Engineer: The target is a bacterial ASCH domain-containing protein: MGQWLLVRQKSTGKAEPEKIYKGVGAMKAITIREPWASMIADGKKMIEVRTWKTRHRGKLLLCAGKRKPGPLAGLAFAVADLADVRPLRPTDRNKTGGIFIPGAYAWVLSNIKKIQPFPARGWPGIFDHPIN

The starting nanobody, numbered sequentially along its chain, is: QVQLQESGGGLVQAGGSLRLSCAVSGSIFDFPVVGWYRQAPGKQREFVASITSFGSTNYRDSVKGRFTISRDNAKNTVYLQMNSLKPEDTAVYYCNADGYRGGGPDDFADYWGQGTQVTVSS

Co-folded model of the target and the binder:
């Protein structure tokens, strides 16, 4: 399961507070390992590179993976717009953080806005993440 | 297949300097980022510095101004110049070369060296 859901609890005859369903407030997310996540946060990278494409466009929560140490490892750190997914070009290397993989796709990020970082488990692919 | 060989570690007094080397078998251009990490006894491995294929650098805050990462593409080698060393810099230093395959958590394509010990005596 690549998403977190909080089950809405009903009020009981014991006057217990209700819980809110988290699944209705989820955002699409991807995981980017360090040091690449920090490059995005620092404005040094605005194109993510994947060997697969997606039809998703719009908001994307950016999470840093835990496998490699770094300042953002294990944290959700930014929200961006996934503006385009297209074939990667060699001329993109100054926007990818130096990455070029023949046959890969450029995931063009725009409007990258840093958030107060919070702990988030990373998953493969695009996944749904609850909104705080 | 891909091998990373660290060298240049040793014992040094506080305030001293060391230069670490990481030789990468094959072409260093296959690795968009190469970096240095360190692990002290009983602690988790931590990021120290990295350099991209375009020469863009990043440093752990505690080493900024004291450590300099650089690369020599002709020699397939990355260096860490460590100046003004402190006892808290004592650790095994590891080189990491990341070939990057899509950026996701399952797109693992990095390699680690065996490490070189740096000991800073007070």
């Amino acid at each position: 399961m690549g998403q977190w859901l909080l089950v809405r609890q009903k009020s009981t005859g014991k006057a217990e507070p209700e819980k809110i369903y988290k699944g209705v407030g989820a955002m699409k997310a991807i995981t980017i390992r360090e040091p690449w996540a920090s490059m995005i946060a620092d404005g040094k990278k605005m194109i993510e590179v994947r060997t697969w494409k997606t039809r998703h466009r719009g908001k994307l929560l950016l999470c840093a993976g835990k496998r490699k140490p770094g300042p953002l490892a294990g944290l959700a750190f930014a929200v961006a717009d996934l503006a385009d997914v297209r074939p990667l070009r060699p001329t993109d290397r100054n926007k990818t953080g130096g990455i070029f993989i023949p046959g890969a796709y450029a995931w063009v990020l725009s409007n990258i806005k840093k958030i107060q970082p919070f702990p988030a488990r990373g998953w493969p692919g695009i996944f749904d993440h609850p909104i705080n | 297949q891909v091998q990373l060989q660290e060298s240049g570690g040793g014992l040094v007094q506080a305030g001293g300097s060391l230069r670490l080397s990481c030789a990468v078998s094959g072409s260093i251009f296959d690795f968009p980022v190469v970096g240095w990490y360190r692990q002290a006894p009983g602690k988790q491995r931590e990021f120290v510095a990295s350099i991209t294929s375009f020469g863009s650098t990043n440093y752990r805050d505690s080493v900024k101004g004291r450590f300099t990462i650089s690369r020599d593409n002709a020699k397939n080698t990355v260096y860490l110049q460590m100046n003004s060393l402190k006892p808290e810099d004592t650790a095994v230093y590891y080189c990491n070369a990341d070939g990057y395959r899509g950026g996701g958590p399952d797109d693992f394509a990095d390699y680690w060296g065996q490490g070189t010990q740096v000991t800073v005596s007070s």

Analyst: All structures and binding outcomes here are computed predictions that only experiments could confirm.

Engineer: The first step changes the binder's valine 33 to threonine, in CDR1. What happens?

Analyst: The design is less likely to bind, by the model. Val33 rests against the target's Pro35 and Trp36, whereas the threonine variant cannot be placed reliably. A hydroxyl probably suits this nonpolar patch poorly. The starting design remains the current lead.

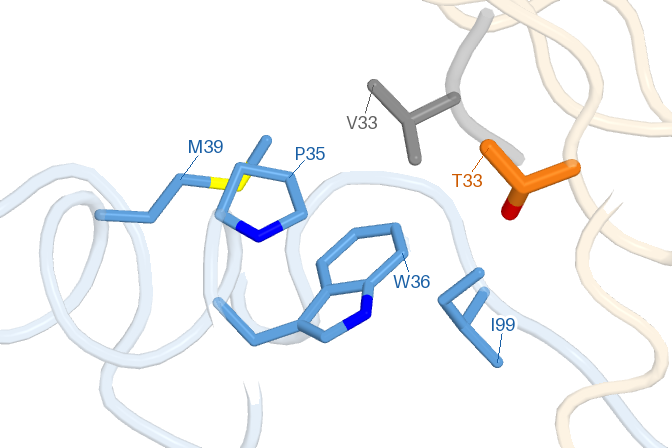
Valine 33 to threonine near target Pro35 and Trp36, with the old side chain gray, the new one orange and target residues blue. Throughout, dashed lines are the polar contacts of just the one model drawn; the text follows the consensus of the predictions, so the two can differ.

Engineer: What about phenylalanine 54 to isoleucine, in CDR2?

Analyst: The model finds binding more likely, so this becomes the current lead. Phe54 lies against the target's Arg93, Asn94 and Gly98, while Ile54 settles on Gly97 and Gly98. A compact hydrophobic group may fit better against the exposed backbone of these glycines. Elsewhere, binder Gly102 gains a backbone hydrogen bond to target Arg33.

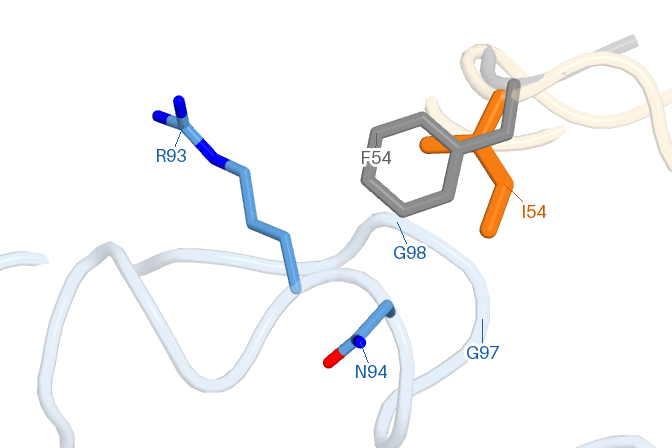
Phenylalanine 54 to isoleucine, with target Arg93, Asn94, Gly97 and Gly98.

Engineer: And threonine 52 to histidine, in the same loop?

Analyst: Binding is predicted to be far less likely, and Thr52 stays. Histidine keeps the contact with target Met39 and adds a hydrogen bond to the backbone of Gly97, but binder Tyr100 leaves target Arg33. The ring may be too bulky here, despite its new bond.

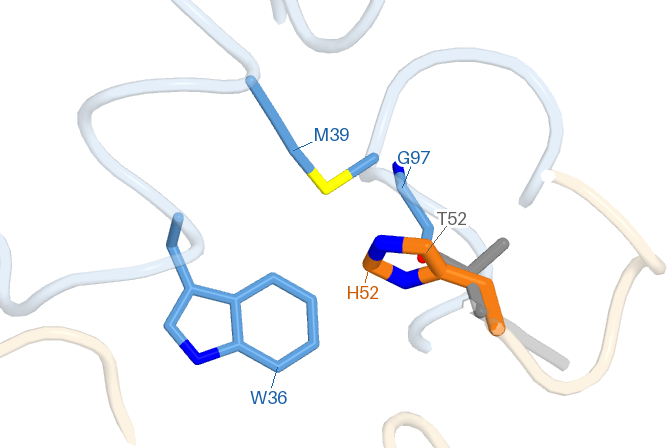
Threonine 52 to histidine, with target Trp36, Met39 and Gly97.

Engineer: How does isoleucine 54 to glycine fare?

Analyst: By the model, it is far less likely to bind than the current lead. Ile54 covers target Gly97 and Gly98, while glycine only grazes Gly98. This suggests that the position needs enough side chain to fill the space.

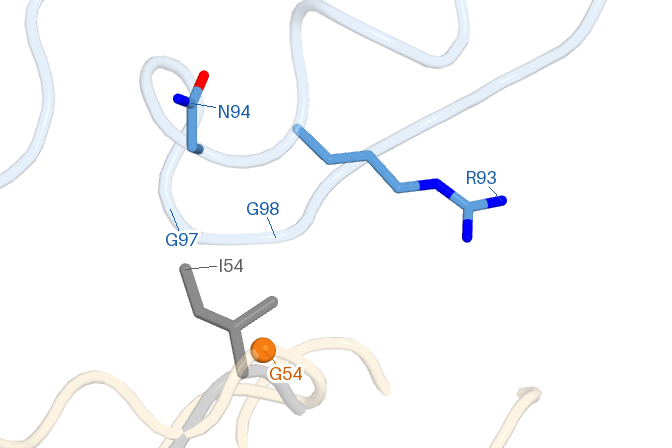
Isoleucine 54 to glycine, beside target Gly97 and Gly98.

Engineer: In CDR1, what does proline 32 to methionine do?

Analyst: It lowers the modelled chance of binding, so proline is kept. In the current lead, Pro32 sits against target Trp36 and Ile99, but methionine finds no lasting partner. Proline's rigid ring may both supply the contact and shape the loop.

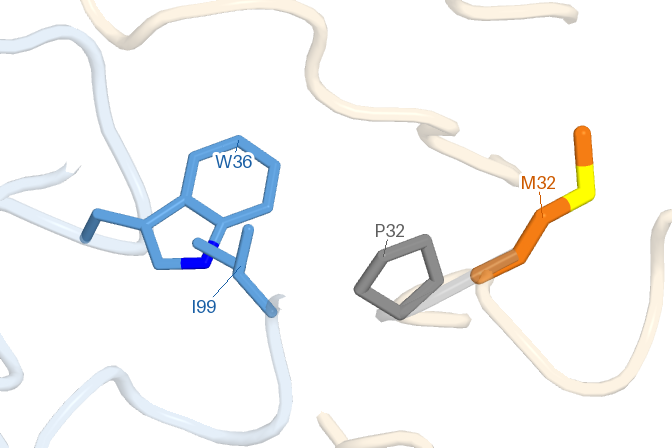
Proline 32 to methionine, with target Trp36 and Ile99.

Engineer: The next step is aspartate 98 to glutamine, in CDR3.

Analyst: That design is less likely to bind, according to the model, and is set aside. Asp98 forms salt bridges with target Arg33 and Lys68. Neutral glutamine instead hydrogen-bonds to Trp36 and the backbone of Glu34, and the binder shifts. Those bonds apparently cannot replace the charge pairing.

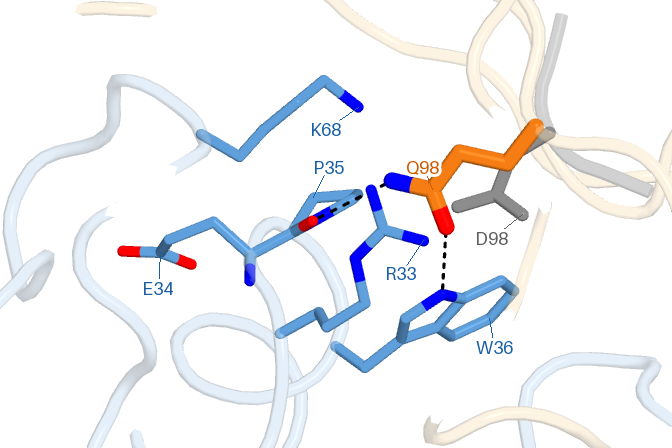
Aspartate 98 to glutamine, among target Arg33, Glu34, Trp36 and Lys68.

Engineer: What comes of threonine 52 to leucine?

Analyst: The model makes binding far less likely. Leucine touches target Gly97 as well as Met39, but binder Tyr100 loses its contact with target Arg33 and its hydrogen bond to the Val49 backbone. Extra bulk in CDR2 may disturb how CDR3 sits.

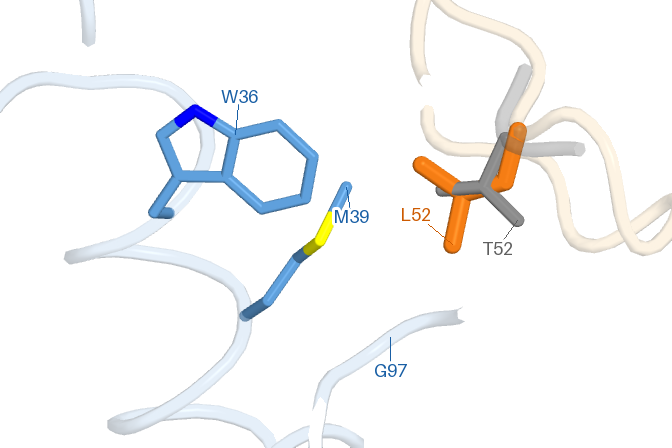
Threonine 52 to leucine, with target Trp36, Met39 and Gly97.

Engineer: And threonine 52 to methionine?

Analyst: This is predicted to be less likely to bind, so Thr52 stays again. Methionine also reaches target Gly97 while keeping Met39. Its flexibility may explain why it costs less than histidine or leucine.

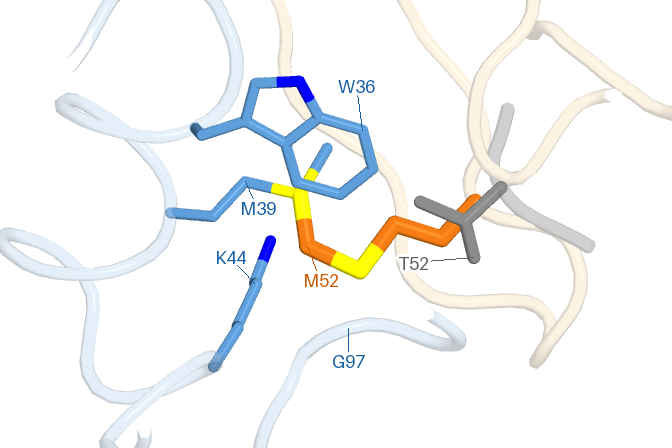
Threonine 52 to methionine, near target Trp36, Met39, Lys44 and Gly97.

Engineer: What about proline 105 to asparagine, in CDR3?

Analyst: The computed likelihood of binding is about the same, and the current lead stands. Proline contacts target Thr31 and Pro124, while asparagine lies against Gly65 and Arg67 and hydrogen-bonds to the latter's backbone. The exchange seems roughly even.

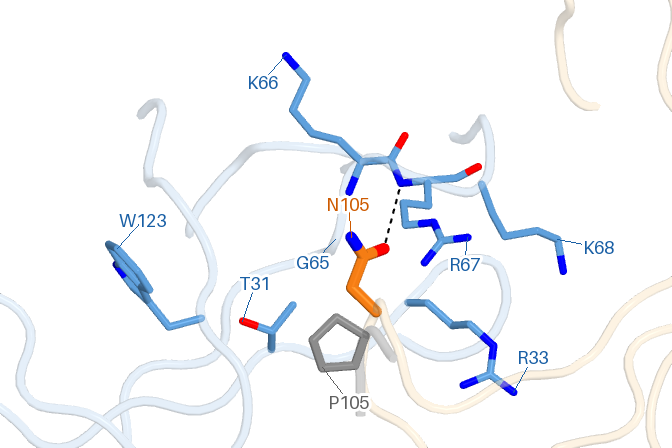
Proline 105 to asparagine, with target Thr31, Gly65 and Arg67.

Engineer: Further along CDR3, how about aspartate 110 to glutamate?

Analyst: Binding becomes less likely in the model, so aspartate is retained. The longer glutamate leans on target Lys68, which Asp110 only brushes. However, binder Tyr100 leaves target Arg33 and Trp36, and binder Gly102 loses its bond to that arginine. These losses may outweigh the local gain.

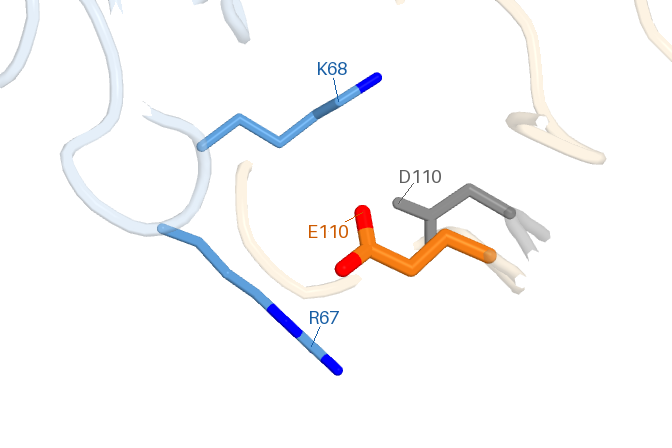
Aspartate 110 to glutamate, beside target Arg67 and Lys68.

Engineer: What does asparagine 96 to histidine do, at the base of CDR3?

Analyst: It leaves the design less likely to bind, by the model, and is dropped. Asn96 hydrogen-bonds to target Lys68, whereas histidine hardly meets it, perhaps because the ring cannot match the amide's geometry. Binder Thr57 and Asn58 also lose their hydrogen bonds to target Lys44.

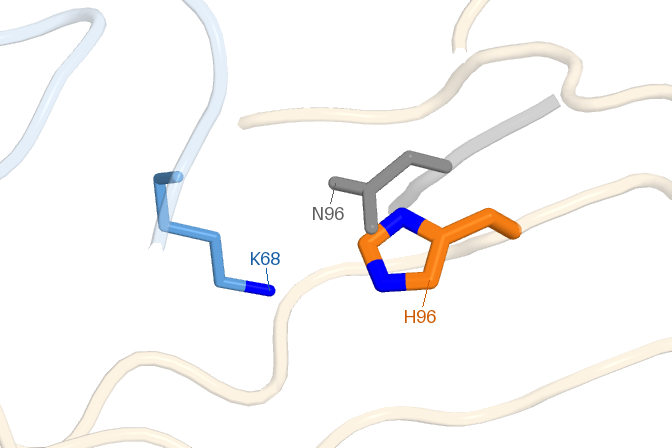
Asparagine 96 to histidine, with target Lys68.

Engineer: And aspartate 98 to glutamate?

Analyst: The model rates this more likely to bind, and Glu98 joins Ile54 in the current lead. Glutamate keeps the salt bridge to target Lys68 and trades the one to Arg33 for a hydrogen bond to Trp36. The binder shifts, its Thr52 bonding to the backbone of target Gly97 and its Asp106 meeting target Arg50. Since glutamine has similar reach, the benefit probably requires length and negative charge together.

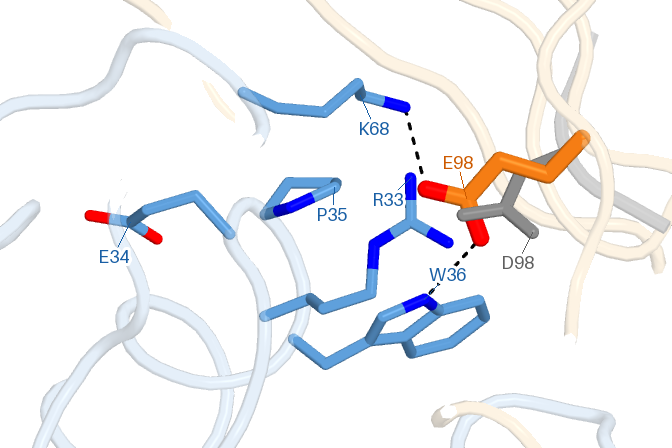
Aspartate 98 to glutamate, among target Arg33, Trp36 and Lys68.

Engineer: The next mutation is aspartate 106 to glycine, also in CDR3.

Analyst: The predicted chance of binding falls, so Asp106 stays. In the current lead it forms a salt bridge with target Arg50, while glycine merely skims Thr51 and Ile101. Losing the charge and loosening the loop could both contribute.

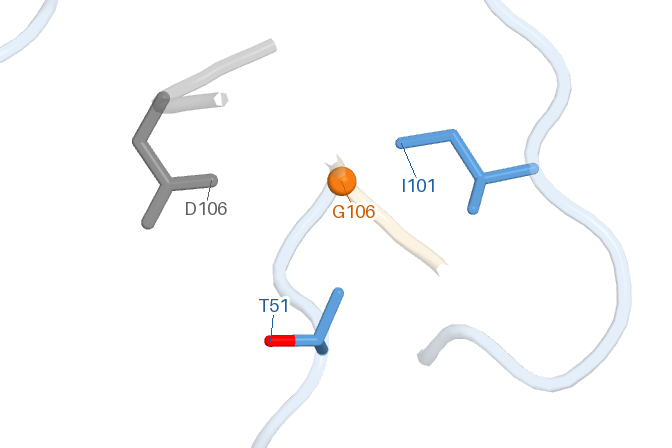
Aspartate 106 to glycine near target Thr51 and Ile101, with the old binder laid onto the new pose.

Engineer: Back in CDR2, what about isoleucine 54 to tyrosine?

Analyst: That is far less likely to bind, by the model, and isoleucine is kept. Ile54 now contacts target Asn94, Gly97 and Gly98, but tyrosine goes to Arg93 and Phe100. The binder moves, pulling its Pro32 off target Trp36 and its Val33 off target Pro35. As with phenylalanine, an aromatic ring seems a poorer fit.

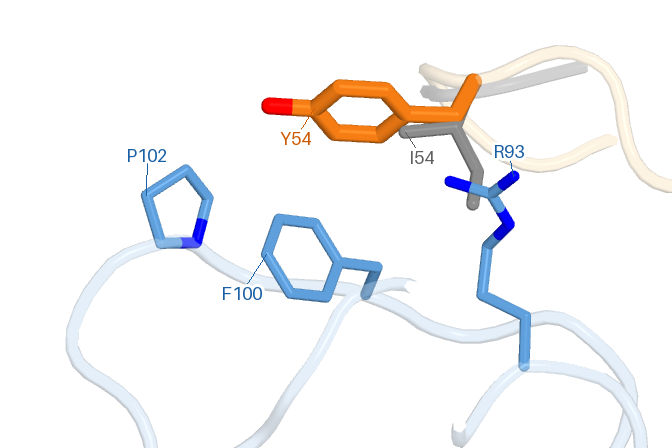
Isoleucine 54 to tyrosine near target Arg93 and Phe100, with the old binder laid onto the new pose.

Engineer: How does threonine 52 to isoleucine turn out?

Analyst: Binding is computed to be far less likely, leaving the current lead unchanged. Thr52 nestles against target Trp36 and Met39 and bonds to the Gly97 backbone, while the isoleucine variant has no dependable placement to inspect. Each replacement here is larger and lacks threonine's hydroxyl, so either feature could matter.

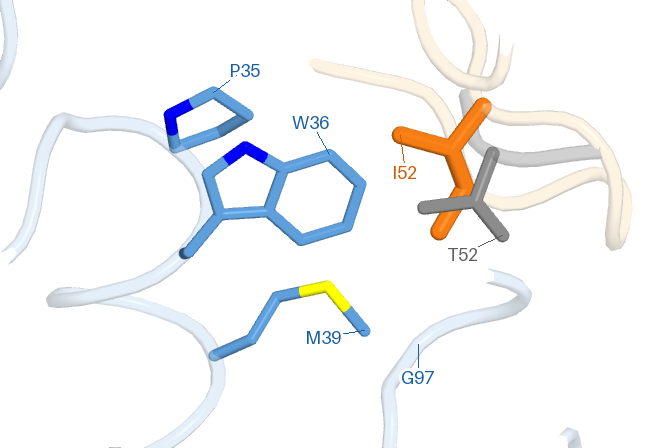
Threonine 52 to isoleucine, with target Trp36, Met39 and Gly97.

Engineer: What about asparagine 58 to leucine, in CDR2?

Analyst: This design is more likely to bind, by the model, and becomes the current lead. Asn58 scarcely reaches target Ser38 and Asp42, whereas leucine rests on the helix at Ser38 and Met39, plausibly a good hydrophobic match with the methionine. The binder's framework Phe47 also gains contact with target Pro69, Gly70 and Pro71, although binder Asp106 no longer lies against target Arg50.

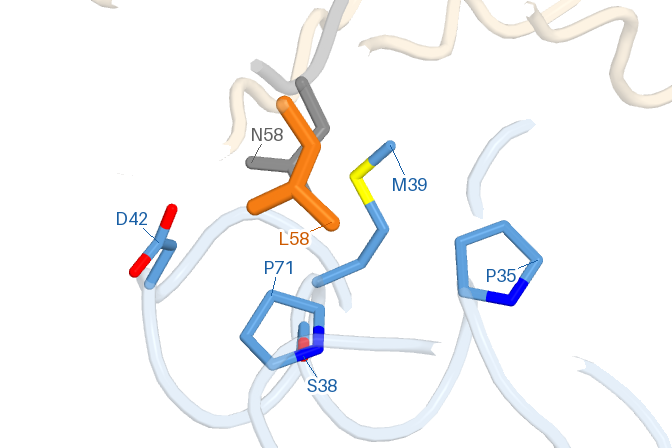
Asparagine 58 to leucine, with target Ser38, Met39 and Asp42.

Engineer: And tyrosine 100 to histidine, in CDR3?

Analyst: It is about as likely to bind in the model, so Tyr100 remains. Tyrosine now touches target Ile101, and histidine touches both Ile99 and Ile101. Either ring seems adequate on this nonpolar surface.

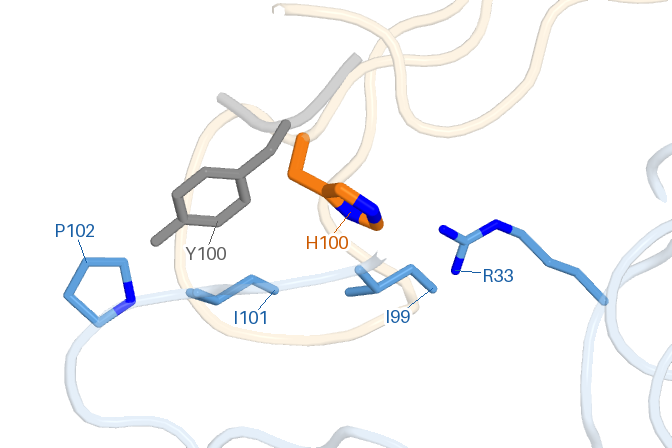
Tyrosine 100 to histidine, beside target Ile99 and Ile101.

Engineer: What does leucine 58 to phenylalanine do?

Analyst: The model judges it less likely to bind, and Leu58 stays. Phenylalanine keeps target Ser38 but exchanges Met39 for Asp42 and Pro71, while binder Phe47 loses the target loop from Pro69 to Pro71. The new ring may compete with Phe47 for that space.

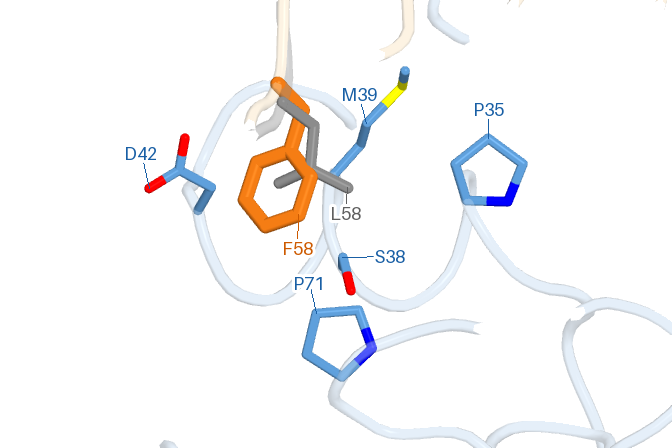
Leucine 58 to phenylalanine, with target Ser38, Met39, Asp42 and Pro71.

Engineer: Which design is best overall?

Analyst: The one combining phenylalanine 54 to isoleucine, asparagine 58 to leucine and aspartate 98 to glutamate. By the model, it is far more likely to bind than the starting nanobody, and its interface is predicted with confidence.

Its sequence is: QVQLQESGGGLVQAGGSLRLSCAVSGSIFDFPVVGWYRQAPGKQREFVASITSIGSTLYRDSVKGRFTISRDNAKNTVYLQMNSLKPEDTAVYYCNAEGYRGGGPDDFADYWGQGTQVTVSS

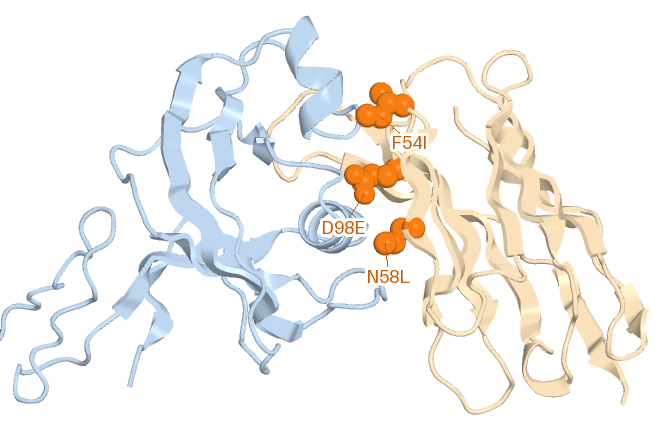
The final complex, with the target pale blue, the binder pale orange and the changed side chains Ile54, Leu58 and Glu98 as orange spheres.

Engineer: So what does this target want from a binder?

Analyst: The predictions favor compact nonpolar residues, Pro32 and Val33, against the target's Pro35, Trp36 and Ile99. In CDR2 they favor small Thr52 beside target Trp36 and Met39, plus medium aliphatic side chains: Ile54 on the target's glycine pair and Leu58 on its helix, leaving room for binder Phe47 on the loop around target Pro69.

In CDR3 they favor a long acidic side chain at 98. In the final design, Glu98 pairs with both target Arg33 and Lys68 and hydrogen-bonds to Trp36, while binder Asn96 and Asp110 also engage that lysine. Binder positions 100 and 105 tolerate the replacements tried, and aspartate is preferred to glycine at 106, though its salt bridge is absent from the final interface.

The predictions argue most strongly against larger residues at binder position 52 and glycine or tyrosine at 54. They also disfavor a hydroxyl at 33, a flexible chain at 32, an aromatic ring at 58 or 96, loss of charge at 98 and extra length at 110. A new local contact is worth judging by what happens across the rest of the interface.